Engineer: The target is a bacterial bAvd-like domain-containing protein: MNNDFTQNLPIVQRIYGFYKTFHSYLGKFPKSEKYTLGQTIESNTLKMLEEILLVGNSSIDPSLKKDKLILASSKLDLIKLLIRLSYDIKAIDQKGYIALEEMLQEIGKMLGGWIRSIKV

The starting binder is a nanobody: QVQLQESGGGLVQAGGSLKLSCTASGLTGYILVAGWFRQIARKKREFVASIANSDGSTNYLDSVKGRFIISRDDAKNTLYLQMNSLKPEDTAVYYCAAVLLEYGSDSLTLSEYWGQGTQVTVSS

Predicted starting complex, target first:
Amino acid sequence: MNNDFTQNLPIVQRIYGFYKTFHSYLGKFPKSEKYTLGQTIESNTLKMLEEILLVGNSSIDPSLKKDKLILASSKLDLIKLLIRLSYDIKAIDQKGYIALEEMLQEIGKMLGGWIRSIKV
Amino acid sequence: QVQLQESGGGLVQAGGSLKLSCTASGLTGYILVAGWFRQIARKKREFVASIANSDGSTNYLDSVKGRFIISRDDAKNTLYLQMNSLKPEDTAVYYCAAVLLEYGSDSLTLSEYWGQGTQVTVSS
Repeated sequence: MNNDFTQNLPIVQRIYGFYKTFHSYLGKFPKSEKYTLGQTIESNTLKMLEEILLVGNSSIDPSLKKDKLILASSKLDLIKLLIRLSYDIKAIDQKGYIALEEMLQEIGKMLGGWIRSIKV
Repeated sequence: QVQLQESGGGLVQAGGSLKLSCTASGLTGYILVAGWFRQIARKKREFVASIANSDGSTNYLDSVKGRFIISRDDAKNTLYLQMNSLKPEDTAVYYCAAVLLEYGSDSLTLSEYWGQGTQVTVSS
């Protein structure tokens, strides 16, 4: 009942799902990449989720909301790159890469649509 | 186990100021965002202000922008709302809330916690 911060934001559940899935793969990262590349992916995912939660359940200036969502989109772009890098250096296998990429593409579609829907 | 407790509410004259506090105990996870909501009688709770954990970015309801300041003291696990230039329409029960990413033995959970609320009454 007290979900006013997170309710009605399907993208929050998608980002949370991605984080949860990535965290399960992180346990299998080589030690040399776990605390660098892996940690960077987790950190940027949490920052993206925070940015979404800041604007998602409030009535704020549309221009400001759009700017904050564009920042979240920039973090998504970085996360996509780092997941591809994780696959290229074999920190995750092909199955993991495909699963994570599909999640990120879905988040991207949701975020892009949200940004386009904001009239400034 | 996570508990949020508000304090600092009360009766104040229009144009006056109040500072609300919200102290967290039993924290077992990563706070993503924290904020303040208010409930004016017989209305849905409305967002007032929020602050992100990682960089301190803030957001405000338009009608309180410039009058209210959200802040936090990480050492005390305390969230504040400084309310200035108060108007009778600011009269409400004010709630603090936080969204946490919690690490359990078997799970990772996204959770919302809410305080019990503190009454702010602004007289004309």

How does it sit?

Analyst: Every structure here is predicted, and every binding verdict is computed from those structures, not measured. Numbering is sequential along each chain, not by an antibody scheme.

CDR1 and CDR2 lie against the target helix carrying L46, E50, L53 and L54. CDR3 covers target Y16 and Y19 and reaches F5, while framework residues F37, R45 and W114 meet the target's N-terminal stretch.

Engineer: The first round swaps in I51N and L101F. Binder I51 grazes target L54, and L101 rests on target Y16 and Y19. What happens to affinity?

Analyst: Predicted affinity falls, so the start remains the working design. No reliable pose emerges to show which swap is responsible.

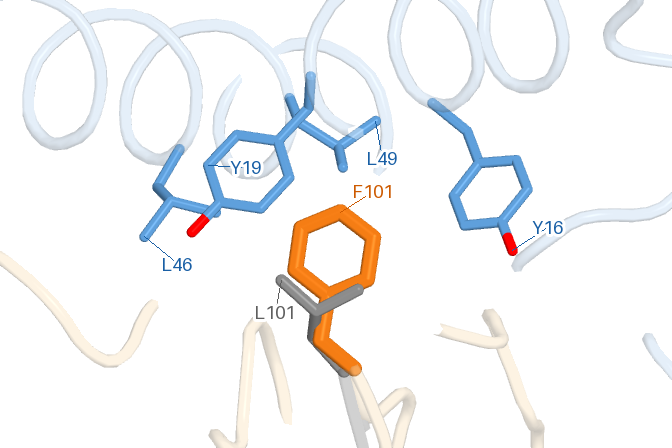
L101F near target Y16, Y19 and L46, with the old side chain gray, the new one orange and target residues blue. Each close-up shows one of several predicted models, with close polar atoms joined by dashes; the discussion ignores those that don't recur across predictions.

Engineer: Binder A52 sits against target L54, and S54 hydrogen-bonds to target E50. Is the A52W and S54K variant worse at binding than the working design?

Analyst: Yes, it is predicted to be far worse, with no dependable pose. Crowding by tryptophan or loss of serine's hydroxyl could be responsible.

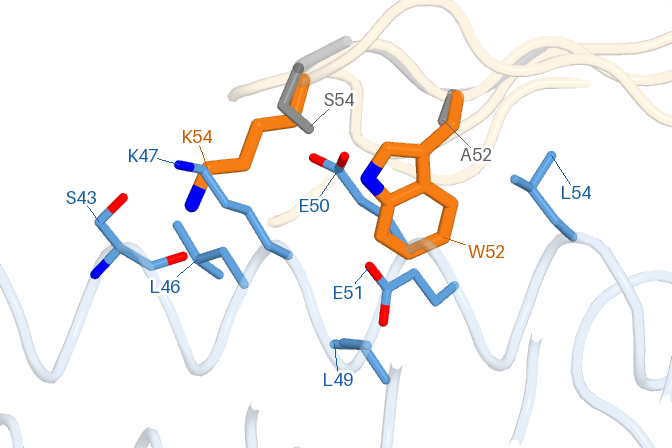
A52W and S54K laid onto the earlier pose, near target K47, E50 and L54.

Engineer: Binder G35 skims target F5, while E112 hydrogen-bonds along target D4 to T6. Would G35Y with E112Q leave binding unaffected?

Analyst: No, predicted binding rises, and both carry forward. Y35 lies against target F5 and hydrogen-bonds to the L53 backbone, while Q112 keeps a bond to the F5 backbone. Filling the space beside glycine may help, as may removing negative charge near target D4.

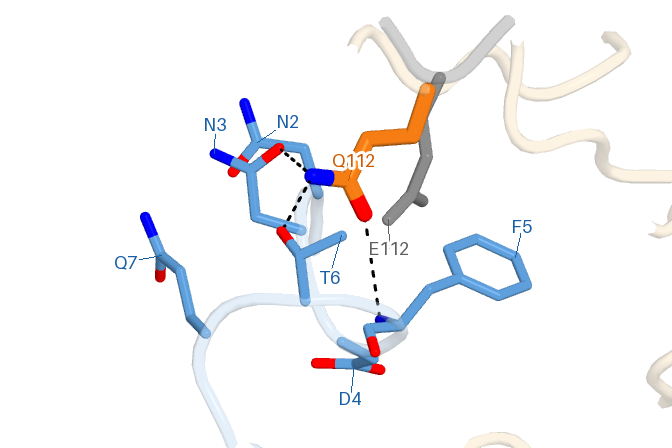
E112Q beside target N3, D4, F5 and T6.

Engineer: What happens to affinity with Y35Q and S54G, replacing that tyrosine and the serine touching target K47 and E50?

Analyst: Predicted affinity falls sharply, and the pose is uncertain. Losing the ring, the serine hydroxyl or both may explain it.

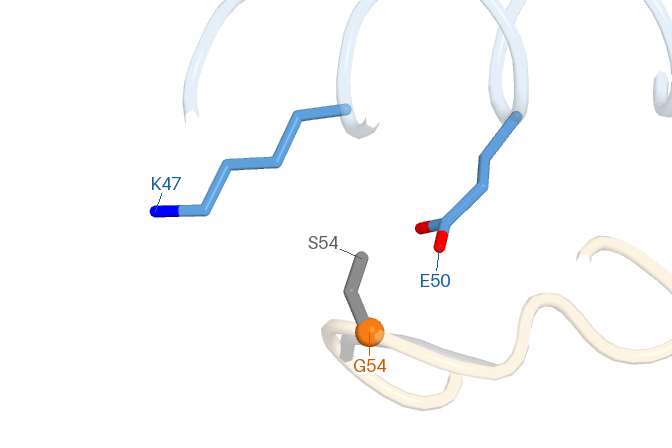
S54G beside target K47 and E50.

Engineer: Y35M replaces the same tyrosine, and N53K changes a residue grazing target E50. Is this variant worse?

Analyst: Yes, modelled binding is weaker. M35 still meets target F5 but has no hydroxyl for the L53 backbone. Binder D55 also approaches target E50, suggesting repulsion.

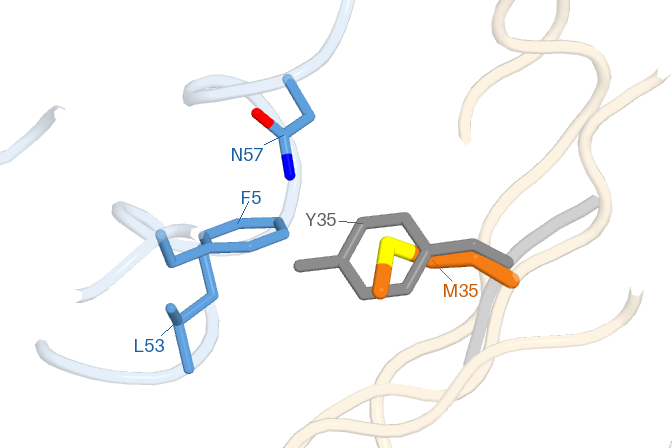
Y35M near target F5, L53 and N57.

Engineer: Y35Q returns with S57V, whose serine brushes target L54 and K68. Would binding be unaffected?

Analyst: No, it is expected to drop steeply, with no trustworthy pose. Suspicion falls on the shared Y35Q, though it is never isolated.

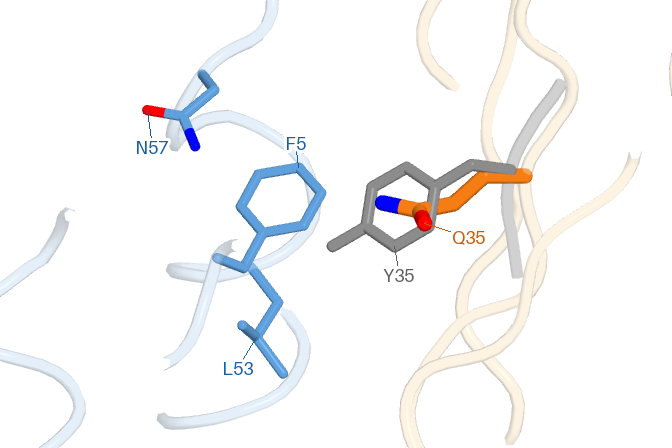
Y35Q near target F5, L53 and N57.

Engineer: What happens with Y35D and S57Y at those same positions?

Analyst: Computed affinity falls. Y57 settles against target K68, but D35 only grazes target N57. The new packing probably cannot replace tyrosine's hold on target F5 and L53.

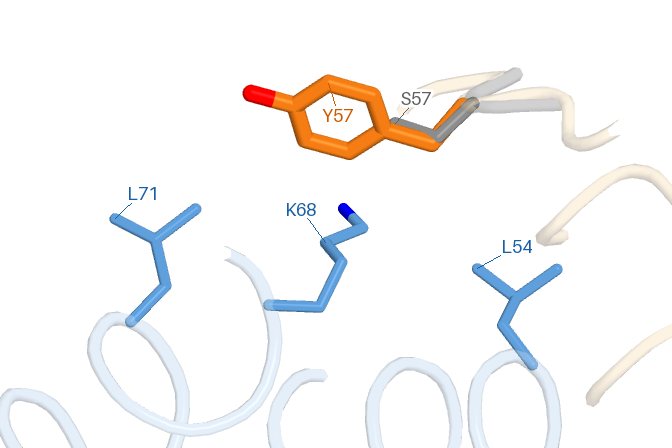
S57Y near target L54, K68 and L71.

Engineer: Binder L32 nestles against target L49, E50 and L53, and T58 skims target L54. Is L32N with T58I worse?

Analyst: Yes, far worse in the prediction, with no settled pose. Polar asparagine plausibly suits that leucine patch poorly.

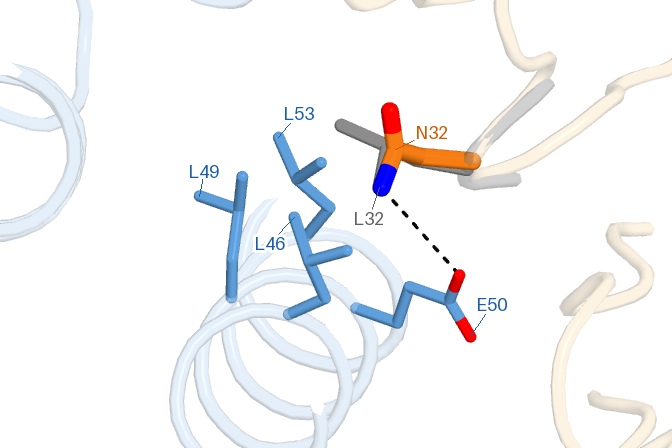
L32N among target L46, L49, E50 and L53.

Engineer: Binder Y103 and T109 lightly touch target H23 and Y16, respectively. Would Y103T with T109V leave binding unaffected?

Analyst: Yes, predicted binding is essentially unchanged, and neither is kept. T103 has no stable contact, while V109 bonds to target Y16 through its backbone, which needs no particular side chain.

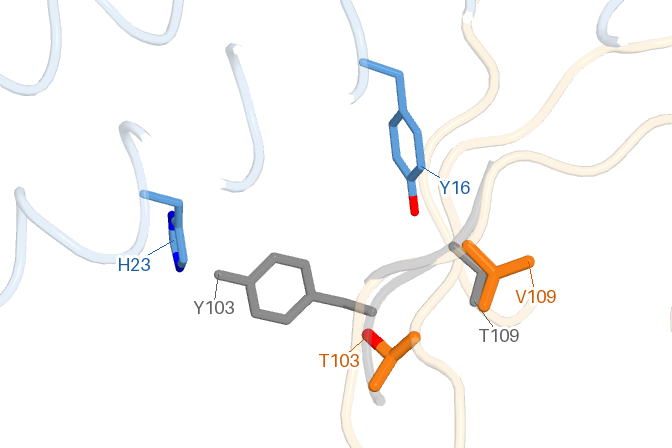
Y103T and T109V with target Y16 and H23.

Engineer: What happens when Y35D and Y103A remove the tyrosines by target F5 and H23?

Analyst: Expected affinity plunges, and no pose is convincing. Since position 103 has just tolerated threonine, Y35D is the likelier cause.

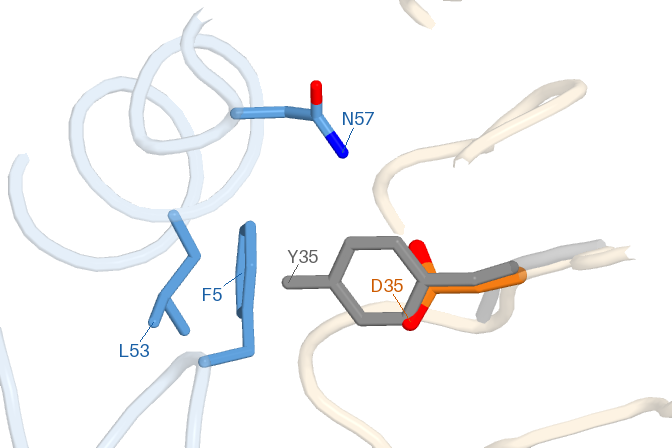
Y35D near target F5, L53 and N57.

Engineer: Binder T58 skims target L54, and L110 lies against target T6 and Y16. Is T58W with L110R worse?

Analyst: Yes, modelled binding weakens. R110 hydrogen-bonds to target T6 and still meets Y16, while W58 grazes target K68. However, binder Y35 and S50 lose their bonds to the target backbone, which may outweigh that gain.

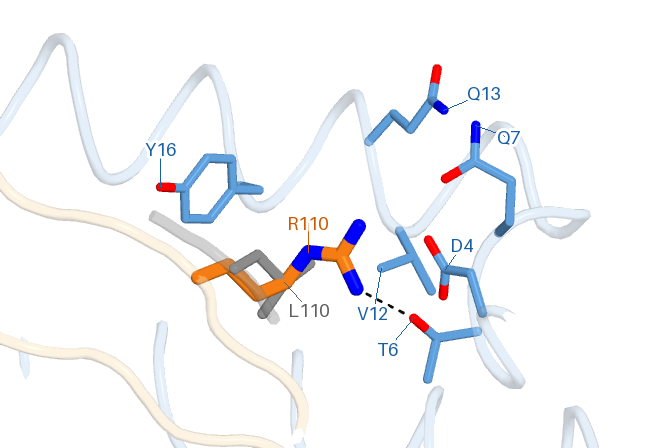
L110R near target T6, V12 and Y16.

Engineer: Binder Y30 hydrogen-bonds to target E50, and L32 covers the leucine patch. Would Y30P with L32E leave binding unaffected?

Analyst: No, predicted binding drops sharply. P30 makes no lasting contact, and E32 sits near target E50, likely trading hydrophobic packing for repulsion.

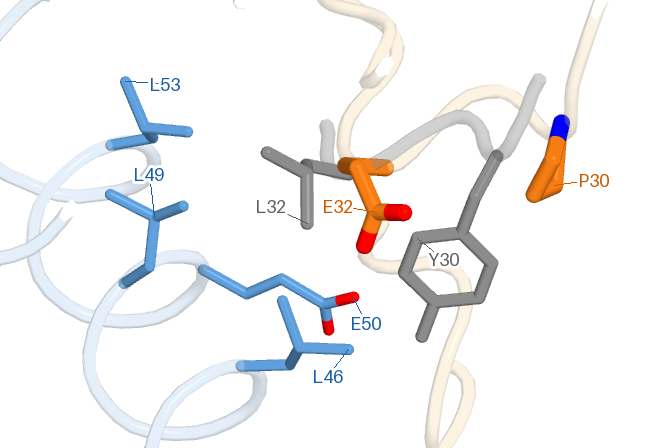
Y30P and L32E near target L46, L49, E50 and L53.

Engineer: What happens with Y30R and N53S, replacing the tyrosine bonded to target E50 and the asparagine grazing it?

Analyst: Predicted affinity rises greatly, and both join the working design. R30 only brushes target L46 and E50, and S53 skims E50. Elsewhere, binder R45 gains a backbone bond to target N3, and V99 meets target T6. Positive charge near E50 may help, but the contacts do not explain so large a gain.

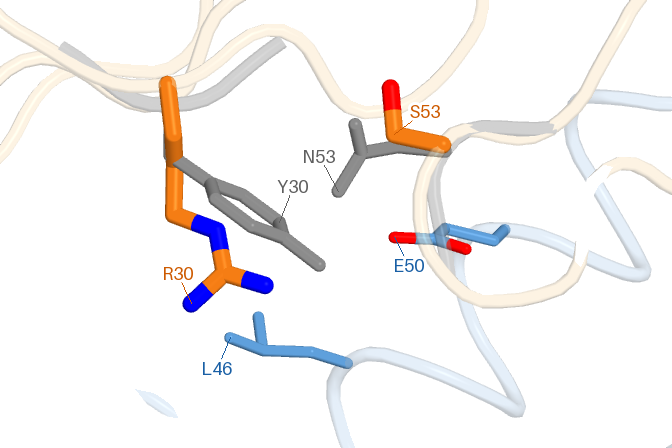
Y30R and N53S near target L46 and E50.

Engineer: Binder L32 now touches target L49 and L53, and I51 grazes target L54. Is L32F with I51L worse?

Analyst: Yes, computed binding is far weaker. F32 additionally reaches target L46 and E50, and L51 remains marginal, but binder F37 and R45 lose contacts with target N3, and L101 with target Y16. The larger ring may shift the binder.

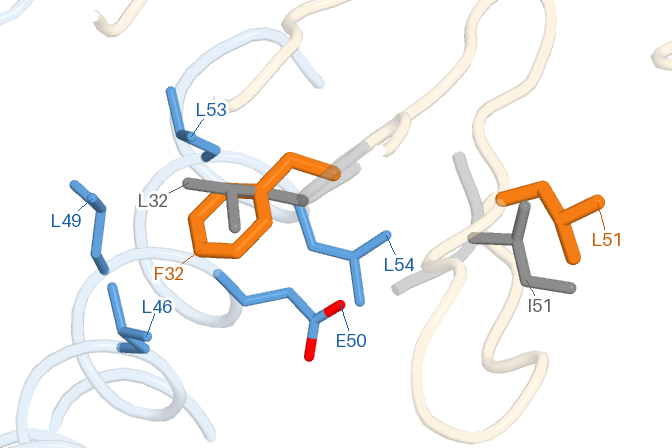
L32F and I51L along target L46, L49, E50, L53 and L54.

Engineer: Binder N59 bonds to target L54's backbone and touches L54 and I60. L108 contacts target Y19, its backbone bonding to Y16. Would N59S with L108I leave binding unaffected?

Analyst: No, it is predicted to rise, and both are kept. Those hydrogen bonds persist, and I108 also reaches target K20 and H23. Its branching may fit that helix better, though S59 could contribute.

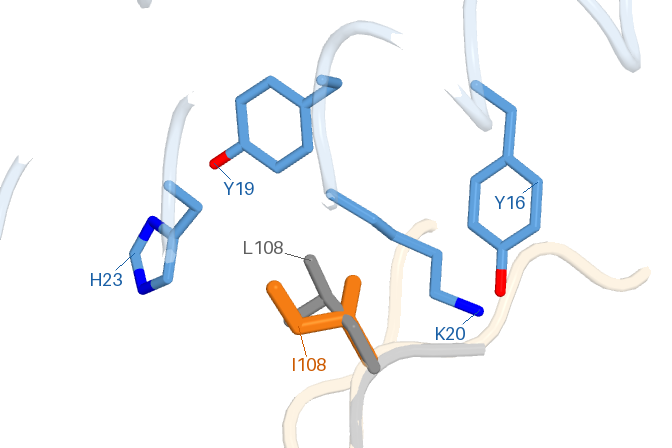
L108I against target Y16, Y19, K20 and H23.

Engineer: Binder A52 brushes target E50 and L54, and L110 rests on target T6 and Y16. What happens with A52E and L110F?

Analyst: Modelled affinity falls steeply, leaving no credible pose. Repulsion from target E50 or crowding near Y16 could explain it.

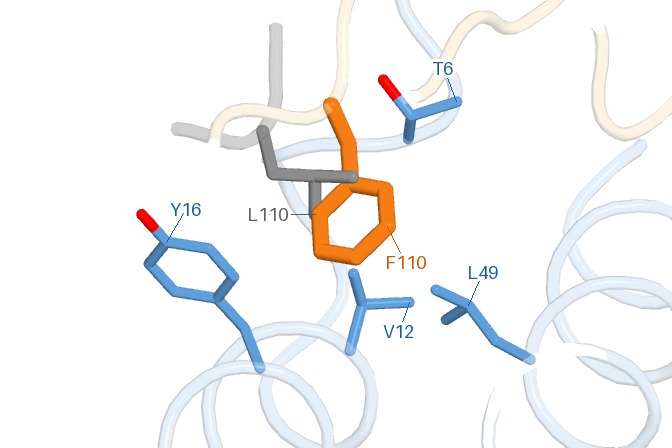
L110F near target T6, V12, Y16 and L49.

Engineer: Binder I31 has no consistent contact, while Q112 touches target D4 and bonds to the N3 and F5 backbone. Is I31V with Q112M worse?

Analyst: No, the predictions are comparable, and neither is kept. V31 stays off the target, and M112 lies against target N3 and D4, suggesting that packing can stand in for those bonds.

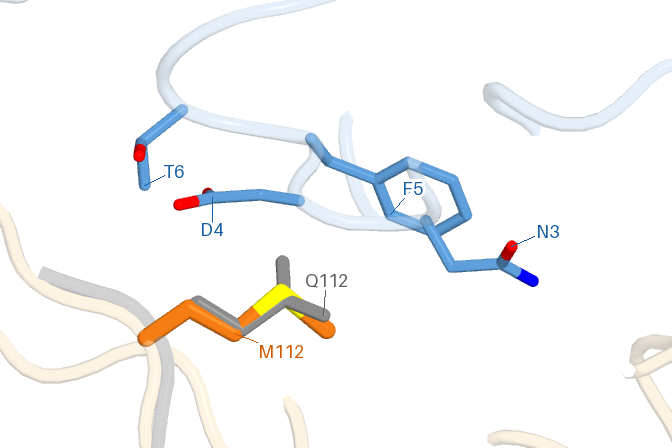
Q112M beside target N3, D4, F5 and T6.

Engineer: Which design is best overall?

Analyst: The one carrying Y30R, G35Y, N53S, N59S, L108I and E112Q, which has a confidently modelled interface and is predicted to bind far better than the start: QVQLQESGGGLVQAGGSLKLSCTASGLTGRILVAYWFRQIARKKREFVASIASSDGSTSYLDSVKGRFIISRDDAKNTLYLQMNSLKPEDTAVYYCAAVLLEYGSDSITLSQYWGQGTQVTVSS

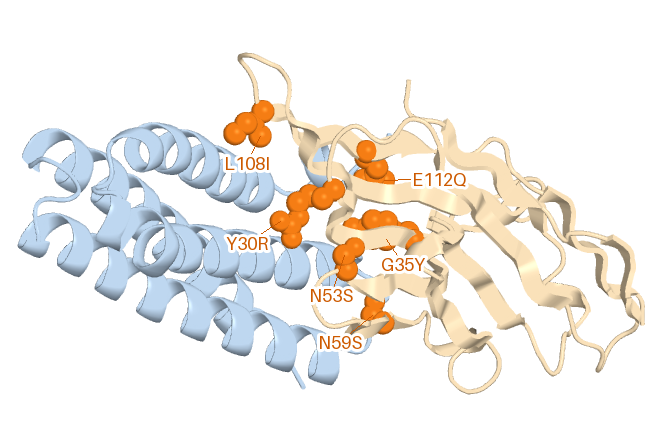
The final complex, with the target pale blue, the binder pale orange and side chains that differ from the start as orange spheres.

Engineer: What does this target want from a binder?

Analyst: The swaps come in pairs, so individual preferences are inferences. The predictions favor tyrosine at binder position 35, with its ring on target F5 and its hydroxyl at the L53 backbone. They favor medium aliphatic side chains: L32 on the target's leucine patch, and L101, I108 and L110 around target Y16 and Y19. Near target E50 and L54, they favor small residues at binder positions 52, 53 and 59, a hydrogen-bonding S54 and arginine at 30. Binder positions 31, 103, 109 and 112 look more tolerant.

They disfavor replacing binder Y35, placing acids near target E50, and putting bulky aromatics at binder positions 32, 52, 101 or 110.